Scientist: The surface this binder covers on its target, a bacterial glutaredoxin, is made of helices and loops, with exposed aromatic rings among charged side chains. The binder is a 66-residue minibinder with two helices.

The target sequence is MQRDLEKVLQSIDEDVKKHPVILYMKGTKLMPVCGFSSQVIAVLNSLGIDFETRNILDDEDLRAAIKVYSDWPTLPQLYVNAEFVGGCDIVIELFESGELEQIISKQSV

The starting design is NNPHELTPERLARVAARIAPELPHELRDEGKEGEEFERLLVEQFARMVRRNRPIMERFLRRLRRQQ

Computed backbone of the complex, before any changes:
């Protein structure tokens, strides 16, 4: 069943605002299906961060909408304090430089 | 013919090295041939515009590995 794109975009906007750290990914937190998604989970686990996930493989409308919402064409997608941070390669880069920890520690205004 | 011109094939190789998630996602969506190459160029440019400083870090890293 396909949903209206604007309704899905609104749902994404509500989720990223509700959850301080949320990851859109292929698979679930316990069973990531994609190596890129599993790498982001490993980074977040190593930092001891509580985070929410959404499995876009369960929801083709979400998979399409999240790429429109972020203007980013790939999965996974990490959001922190309602802001799109990046996909796997960007998250790894920010983690290795220490910048990811700074982004996560900032308080939402 | 300009031997330094970035062809779609050359751009695809650069994207595969610094943004491997993109060709992987396009193939996962069933994109092939000319459509794959066109989308790869288009979407990679979009990724660079979305976060130029970090994409430039990746490009510098690629040059050092050569």
């Amino acid at each position: 069943m396909q949903r209206d794109l604007e309704k899905v975009l609104q749902s994404i906007d509500e989720d990223v605002k509700k959850h301080p750290v949320i990851l859109y990914m292929k698979g679930t937190k316990l069973m990531p299906v994609c190596g890129f998604s599993s790498q982001v989970i490993a980074v977040l686990n190593s930092l001891g961060i509580d985070f929410e996930t959404r499995n876009i493989l369960d929801d083709e409308d979400l998979r399409a909408a999240i790429k429109v919402y972020s203007d980013w064409p790939t999965l996974p997608q990490l959001y922190v304090n309602a802001e799109f941070v990046g996909g796997c390669d960007i998250v790894i880069e920010l983690f290795e430089s220490g910048e990811l920890e700074q982004i996560i520690s900032k308080q939402s205004v | 013919n300009n031997p330094h011109e970035l062809t779609p094939e050359r751009l695809a190789r650069v994207a595969a090295r610094i943004a491997p998630e993109l060709p992987h996602e396009l193939r996962d969506e069933g994109k092939e041939g000319e459509e794959f190459e066109r989308l790869l160029v288009e979407q990679f440019a979009r990724m660079v515009r979305r976060n130029r400083p970090i994409m430039e870090r990746f490009l510098r890293r690629l040059r050092r590995q050569q």

Colleague: Every verdict on binding here, like every structure, comes from computation rather than measurement. Each round makes swaps in the binder and is compared with the baseline, the best design so far.

Scientist: What comes of p.Ala19Leu and p.His24Tyr in the first helix, with p.Asn51Asp in the second?

Colleague: Together they are predicted to be beneficial, and all three enter the baseline. Leu19 rests against the target's Asp89, which alanine only grazed. Tyr24 keeps histidine's contact with target Phe36, while Asp51 draws back from target Ile90. Binder Met55 also gains a contact with target Trp72. Extra packing may explain the gain, but no single swap can be credited.

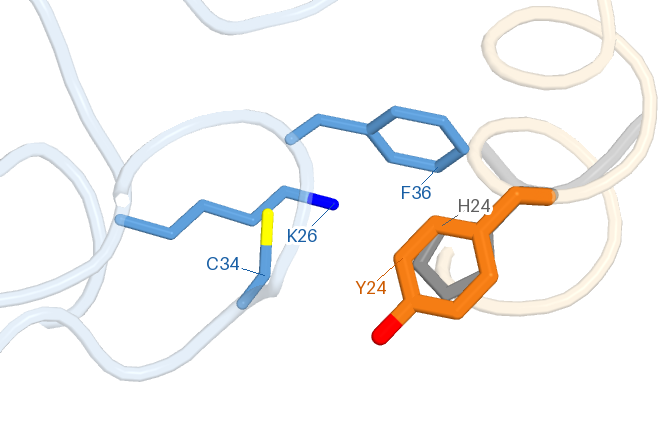
The p.His24Tyr swap near target Lys26, Cys34 and Phe36, with the old side chain gray, the new one orange and target residues blue. Each close-up shows one of several predicted models, with close polar atoms joined by dashes; the discussion ignores those that don't recur across predictions.

Scientist: And p.Asp51Ala with p.Phe58Leu, both in the second helix?

Colleague: This pair is predicted to be strongly beneficial and becomes the baseline. The binder shifts on the target. Where Phe58 lay against target Asp89, Ile90 and Glu93, Leu58 meets the hydrophobic Val85 and Ile103. Ala51 only brushes the surface. Binder His4 and Arg10 now reach target Glu99 and Glu93, respectively, although Leu19 loses its contact. Shedding a negative charge near an acidic helix and finding leucine nonpolar partners could both help.

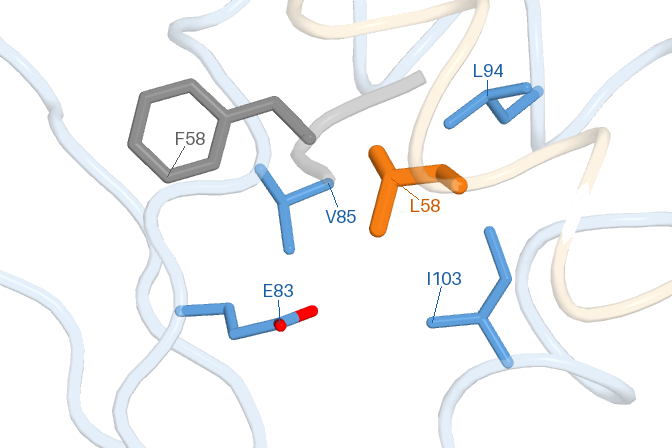
The p.Phe58Leu swap with target Glu83, Val85, Leu94 and Ile103, the old binder laid onto the new pose.

Scientist: How do p.Glu21Asp and p.Gln43Met fare, one in each helix?

Colleague: They are predicted to be deleterious, so the baseline stands. Glu21 lies against target Phe36, Cys88 and Asp89 and hydrogen-bonds to the backbone of Asp89. The shorter aspartate touches target Phe36 and Thr74 but loses that bond, while staying near Asp89's like charge. Met43 meets target Pro73 as glutamine did. The lost bond is a possible cause, though the methionine may contribute.

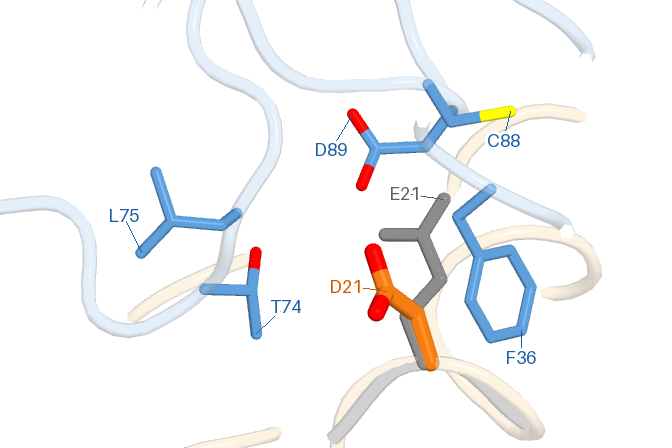
The p.Glu21Asp swap among target Phe36, Thr74, Cys88 and Asp89.

Scientist: What about p.Met47Ala and p.Pro53Arg in the second helix?

Colleague: The prediction is neutral, and neither is kept. Ala47 still reaches target Trp72 and Pro73 but gives up Thr74, and position 53 has no lasting contact either way. Packing elsewhere is both gained and lost. Methionine's full length seems dispensable in this combination.

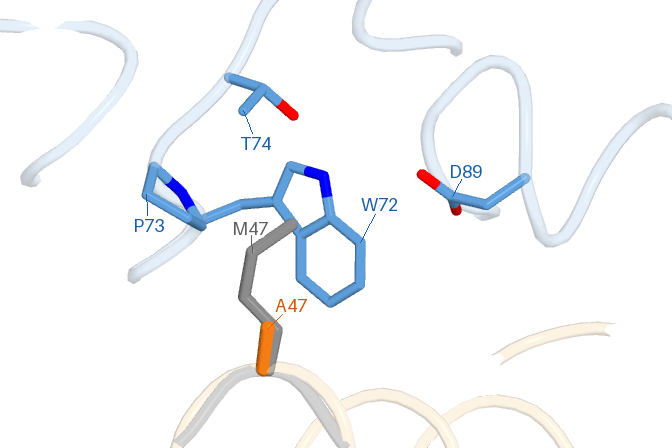
The p.Met47Ala swap beside target Trp72, Pro73, Thr74 and Asp89.

Scientist: Suppose the round combines p.Arg17Asn, p.Glu21Leu and p.Met55Trp.

Colleague: That set is predicted to be strongly deleterious. Arg17, in the first helix, forms salt bridges with target Glu93 and Glu96. Asparagine loses both, though it bonds to the backbone of target Asp89. Leu21 cannot make glutamate's side-chain hydrogen bond, and position 55 moves from target Ile90 to Glu93 and Leu94. Lost polar pairing is a plausible reason, but the effects are entangled.

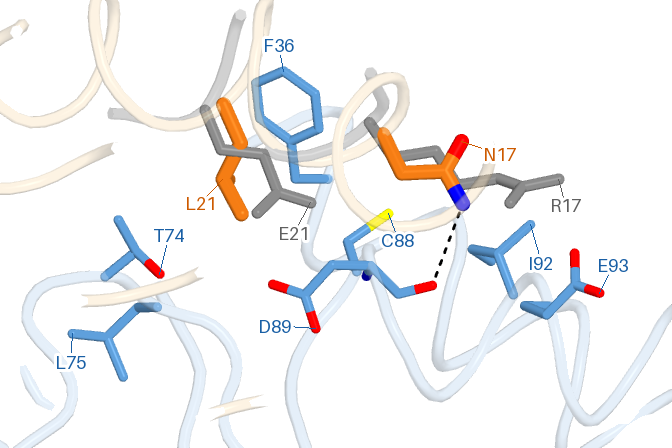
The p.Glu21Leu and p.Arg17Asn swaps with target Phe36, Thr74, Asp89, Ile92 and Glu93.

Scientist: What happens with p.Pro20Gln and p.Asp28Asn in the first helix?

Colleague: They are predicted to be neutral, leaving the baseline alone. Gln20 sits against target Phe36 just as proline did. Asn28 gives up salt bridges to target Lys26 and Arg63 and only skims them. Those bridges may be expendable because binder Glu25 pairs with the same residues.

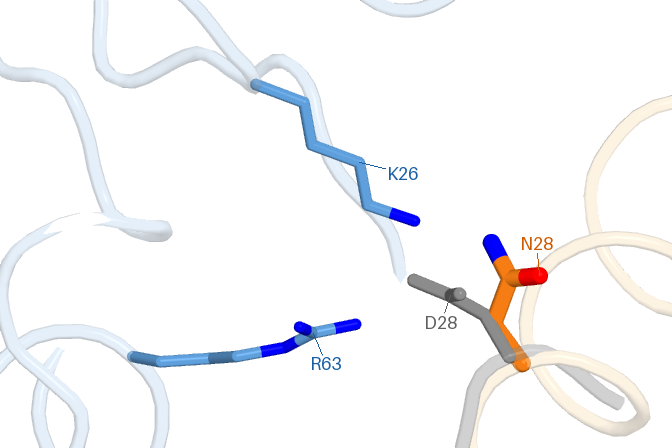
The p.Asp28Asn swap facing target Lys26 and Arg63.

Scientist: And p.Ile18Glu in the first helix, with p.Met47Tyr?

Colleague: Strongly deleterious, by the prediction. Ile18 lies against target Trp72 and Asp89. Glutamate gains a hydrogen bond to target Thr74 but brings a negative charge close to Asp89. Tyr47 keeps target Trp72 and bonds to Asp89, leaving Pro73 and Thr74. Charge repulsion or the bulky ring may outweigh the new hydrogen bonds.

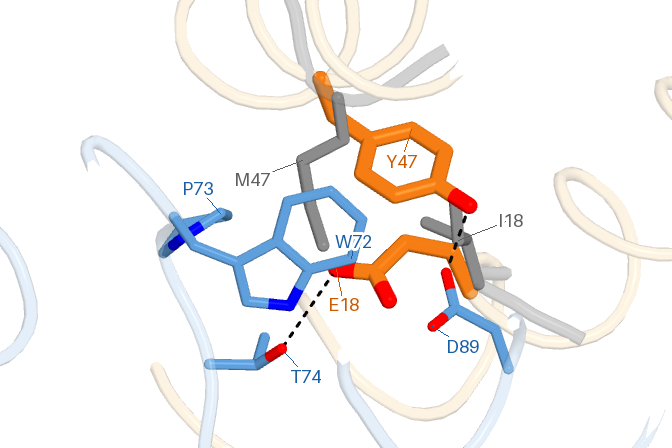
The p.Met47Tyr and p.Ile18Glu swaps around target Trp72, Pro73, Thr74 and Asp89.

Scientist: How about p.Pro20Leu, p.Glu21Asp and p.Arg61Tyr?

Colleague: This round is predicted to be neutral and is not carried forward. Leu20 stays on target Phe36, and Asp21 again lacks the backbone bond. In the second helix, Tyr61 trades a salt bridge with target Glu83 for contact with Lys106 and Gln107. So aspartate at 21 is not always costly: either its companions compensate here, or Met43 mattered earlier.

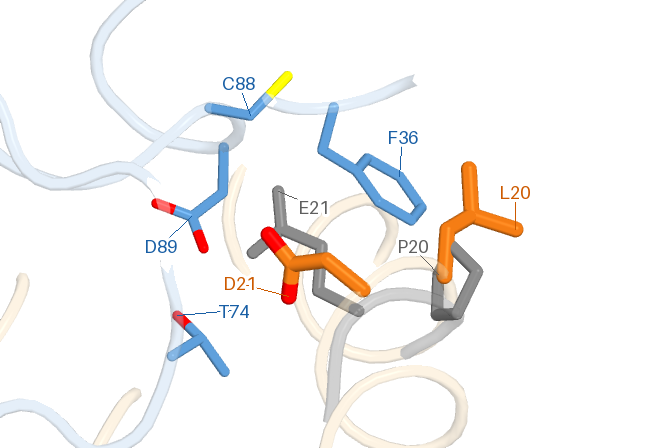
The p.Glu21Asp and p.Pro20Leu swaps near target Phe36, Thr74, Cys88 and Asp89.

Scientist: What do p.Tyr24Phe and p.Arg50Leu do?

Colleague: Their predicted effect is neutral, so the baseline holds. Phe24 keeps target Phe36 but loses Cys34. Arg50, in the second helix, bonds to the backbone of target Ser70 and Asp71 and forms a salt bridge with Asp71. Leucine drops those links yet still lies against target Asp71 and Trp72, which suggests that packing is enough there.

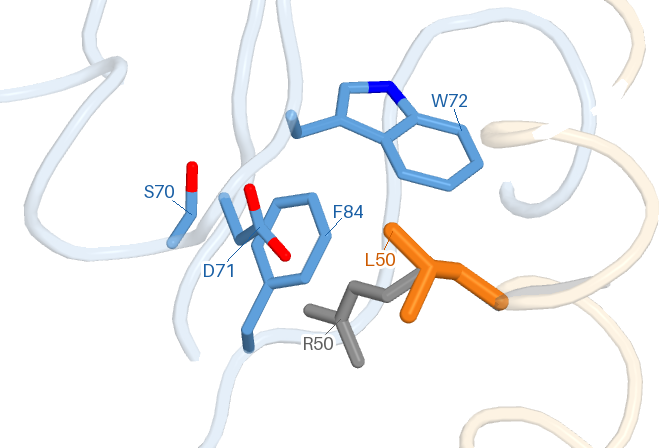
The p.Arg50Leu swap beside target Ser70, Asp71, Trp72 and Phe84.

Scientist: Near the binder's C-terminus, what of p.Leu62Phe and p.Gln65Met?

Colleague: These too are predicted to be neutral and are left behind. Phe62 covers the same target residues as leucine: Glu99, Gln102 and Ile103. Met65 picks up target Lys106, and binder Gln66 bonds to target Gln102, but the additions bring no evident gain.

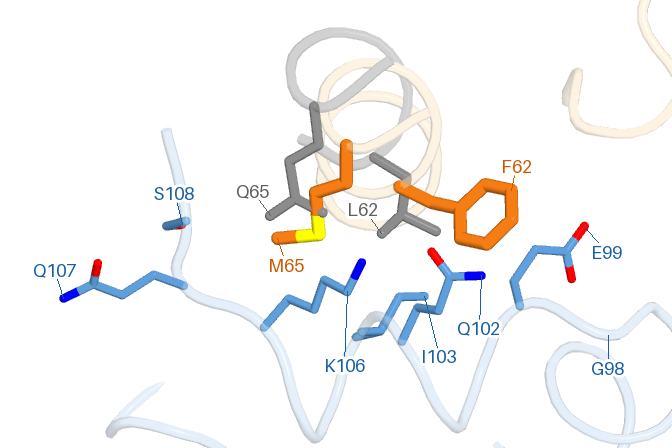
The p.Leu62Phe and p.Gln65Met swaps along target Glu99, Gln102, Ile103 and Lys106.

Scientist: And p.Arg10Glu with p.Gln43Asp?

Colleague: The pair is predicted to be deleterious. Arg10, in the first helix, forms salt bridges with target Glu93 and Glu99 and a hydrogen bond with Ser97. Glutamate holds none of them, and binder His4 also lets go of Glu99. Asp43 remains on target Pro73. Reversing a charge opposite an acidic patch is a likely cause, although position 43 cannot be cleared.

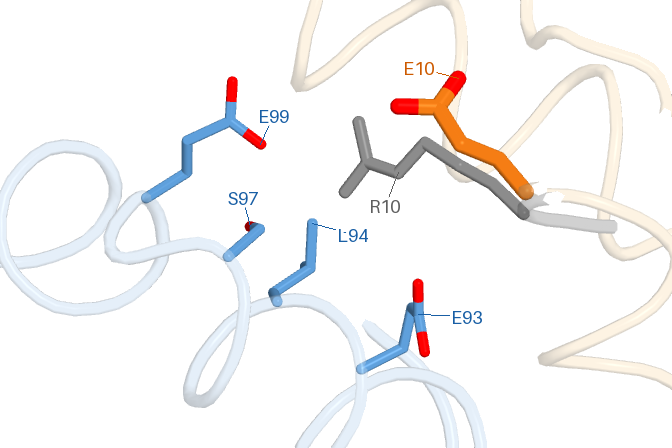
The p.Arg10Glu swap opposite target Glu93, Leu94, Ser97 and Glu99.

Scientist: What follows from p.Arg10Tyr, p.Pro20Tyr and p.Arg50Met?

Colleague: A neutral result is predicted, with no change of baseline. Tyr10 leans on target Glu93 and hydrogen-bonds to Ser97 and Glu99, so an uncharged donor can apparently stand in for arginine. Tyr20 keeps target Phe36. Met50, like leucine before it, retains the packing against target Asp71 and Trp72 without the polar links.

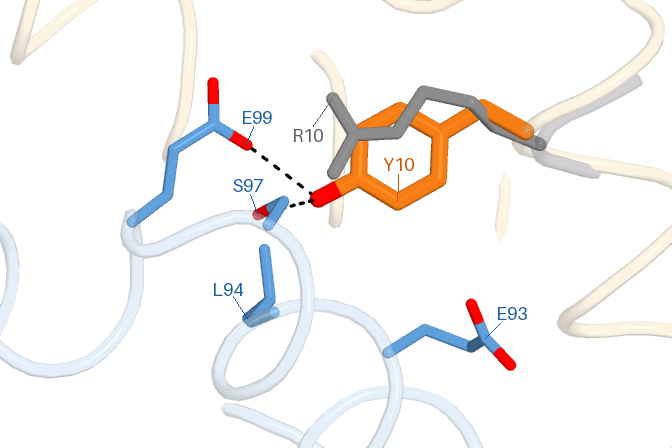
The p.Arg10Tyr swap with target Glu93, Leu94, Ser97 and Glu99.

Scientist: How does p.Arg17Asn do alongside p.Ala51Glu?

Colleague: The combination is predicted to be strongly deleterious. The binder shifts, Asn17 has no stable partner, and binder His4 and Arg10 lose their respective links to target Glu99 and Glu93. Glu51 presses a charged group against target Trp72 and Ile90, which alanine hardly reached. Both rounds with Asn17 fare badly, hinting that the arginine matters, but neither isolates it.

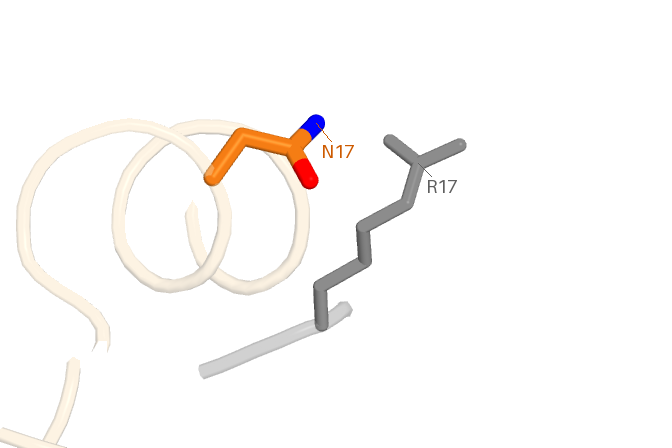
The p.Arg17Asn swap, with the old binder laid onto the new pose and no target residue close enough to draw.

Scientist: What about p.Arg50Gln and p.Arg57Leu in the second helix?

Colleague: They are predicted to be strongly deleterious. Gln50 keeps its packing and the bond to target Ser70, losing the polar links to Asp71. Leu57 loses the salt bridge to target Glu83 and finds no replacement, and the same His4 and Arg10 links disappear. Since position 50 tolerates leucine and methionine, suspicion falls on losing Arg57, though glutamine could have its own cost.

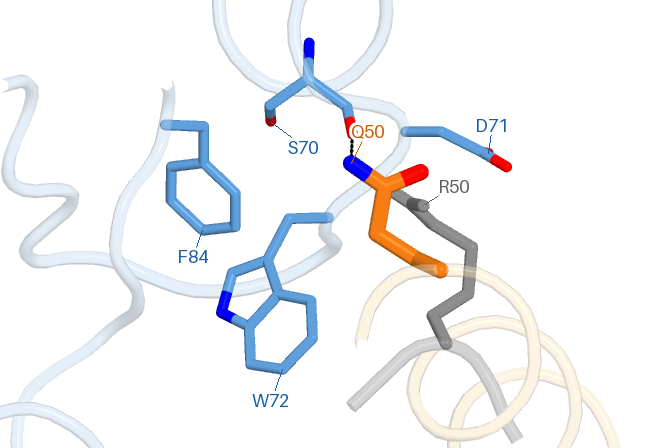
The p.Arg50Gln swap next to target Ser70, Asp71, Trp72 and Phe84.

Scientist: And p.Leu59Pro with p.Gln66His?

Colleague: Here the predicted effect is strongly deleterious. Leu59 rests on target Glu99, which proline scarcely reaches, while the binder's terminal residue 66 has no settled contact either way. Binder Val14, Glu21 and Tyr24 lose some packing too. Proline lacks the backbone hydrogen that a helix uses for bonding, so it may distort the second helix and disturb the wider fit.

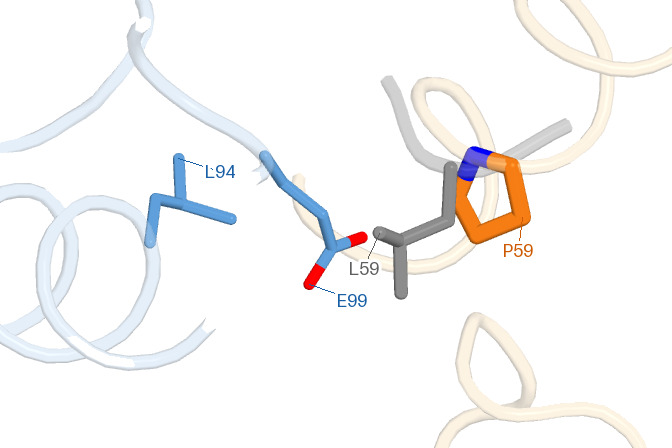
The p.Leu59Pro swap near target Leu94 and Glu99.

Scientist: What comes of p.Glu25Lys and p.Glu29Ser in the first helix?

Colleague: They are predicted to be strongly deleterious. In the baseline, Glu25 forms salt bridges with target Lys26, Arg63 and Lys67, and Glu29 also pairs with Lys67. The variant cannot be placed reliably on the target, so its contacts are unknown. Removing two acids and pointing a lysine at that basic cluster presumably turns attraction into repulsion.

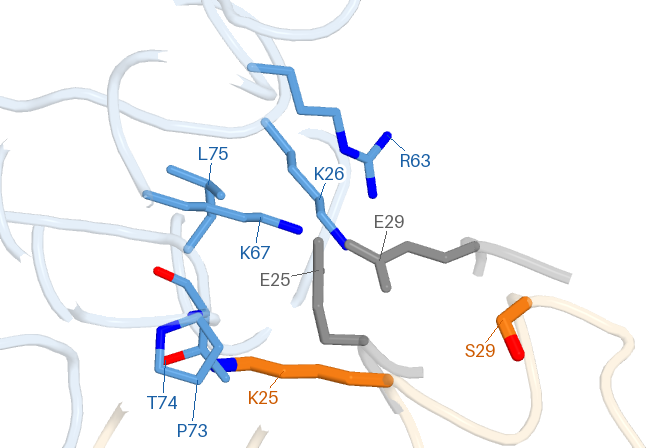
The p.Glu25Lys and p.Glu29Ser swaps near target Lys26, Arg63 and Lys67, the variant laid onto the earlier design's pose.

Scientist: Which design is best overall?

Colleague: The baseline from the second round, which is predicted to be far better than the start and has a confidently modelled interface. Relative to the start, it carries p.Ala19Leu, p.His24Tyr, p.Asn51Ala and p.Phe58Leu.

Its sequence is NNPHELTPERLARVAARILPELPYELRDEGKEGEEFERLLVEQFARMVRRARPIMERLLRRLRRQQ

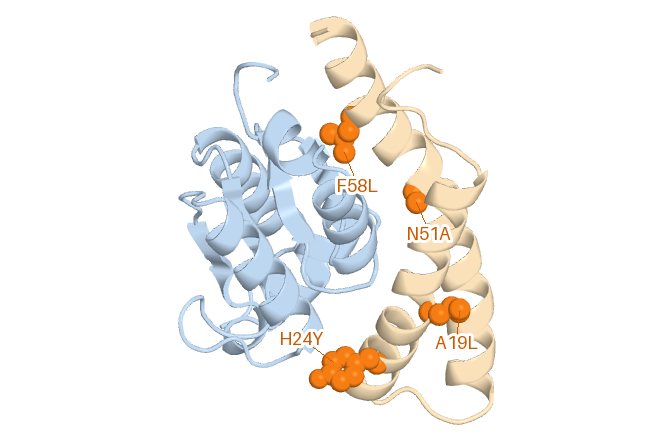
The whole final complex, with the target pale blue, the binder pale orange and side chains that differ from the start as orange spheres.

Scientist: So what does this target want from a binder?

Colleague: The predictions favor matched charges around a nonpolar middle, though grouped swaps make each assignment an inference. Acids at binder positions 25 and 29 face the target's Lys26, Arg63 and Lys67. Arginines at 17 and 57 meet target glutamates, and position 10 suits a hydrogen-bond donor such as arginine or tyrosine. The favored design has hydrophobic residues at 18 and 47 against target Trp72, a small alanine at 51, and leucine at 58 against target Val85 and Ile103. Glutamate is the safest choice at 21, with an aromatic ring at 24 beside target Phe36. Binder positions 20, 28, 61, 62 and 65 look more forgiving, as does 50 with leucine or methionine.

The predictions argue against acids at binder positions 10 and 18, glutamate at 51, lysine at 25, giving up Arg17 or Arg57, and a proline at 59 within the second helix.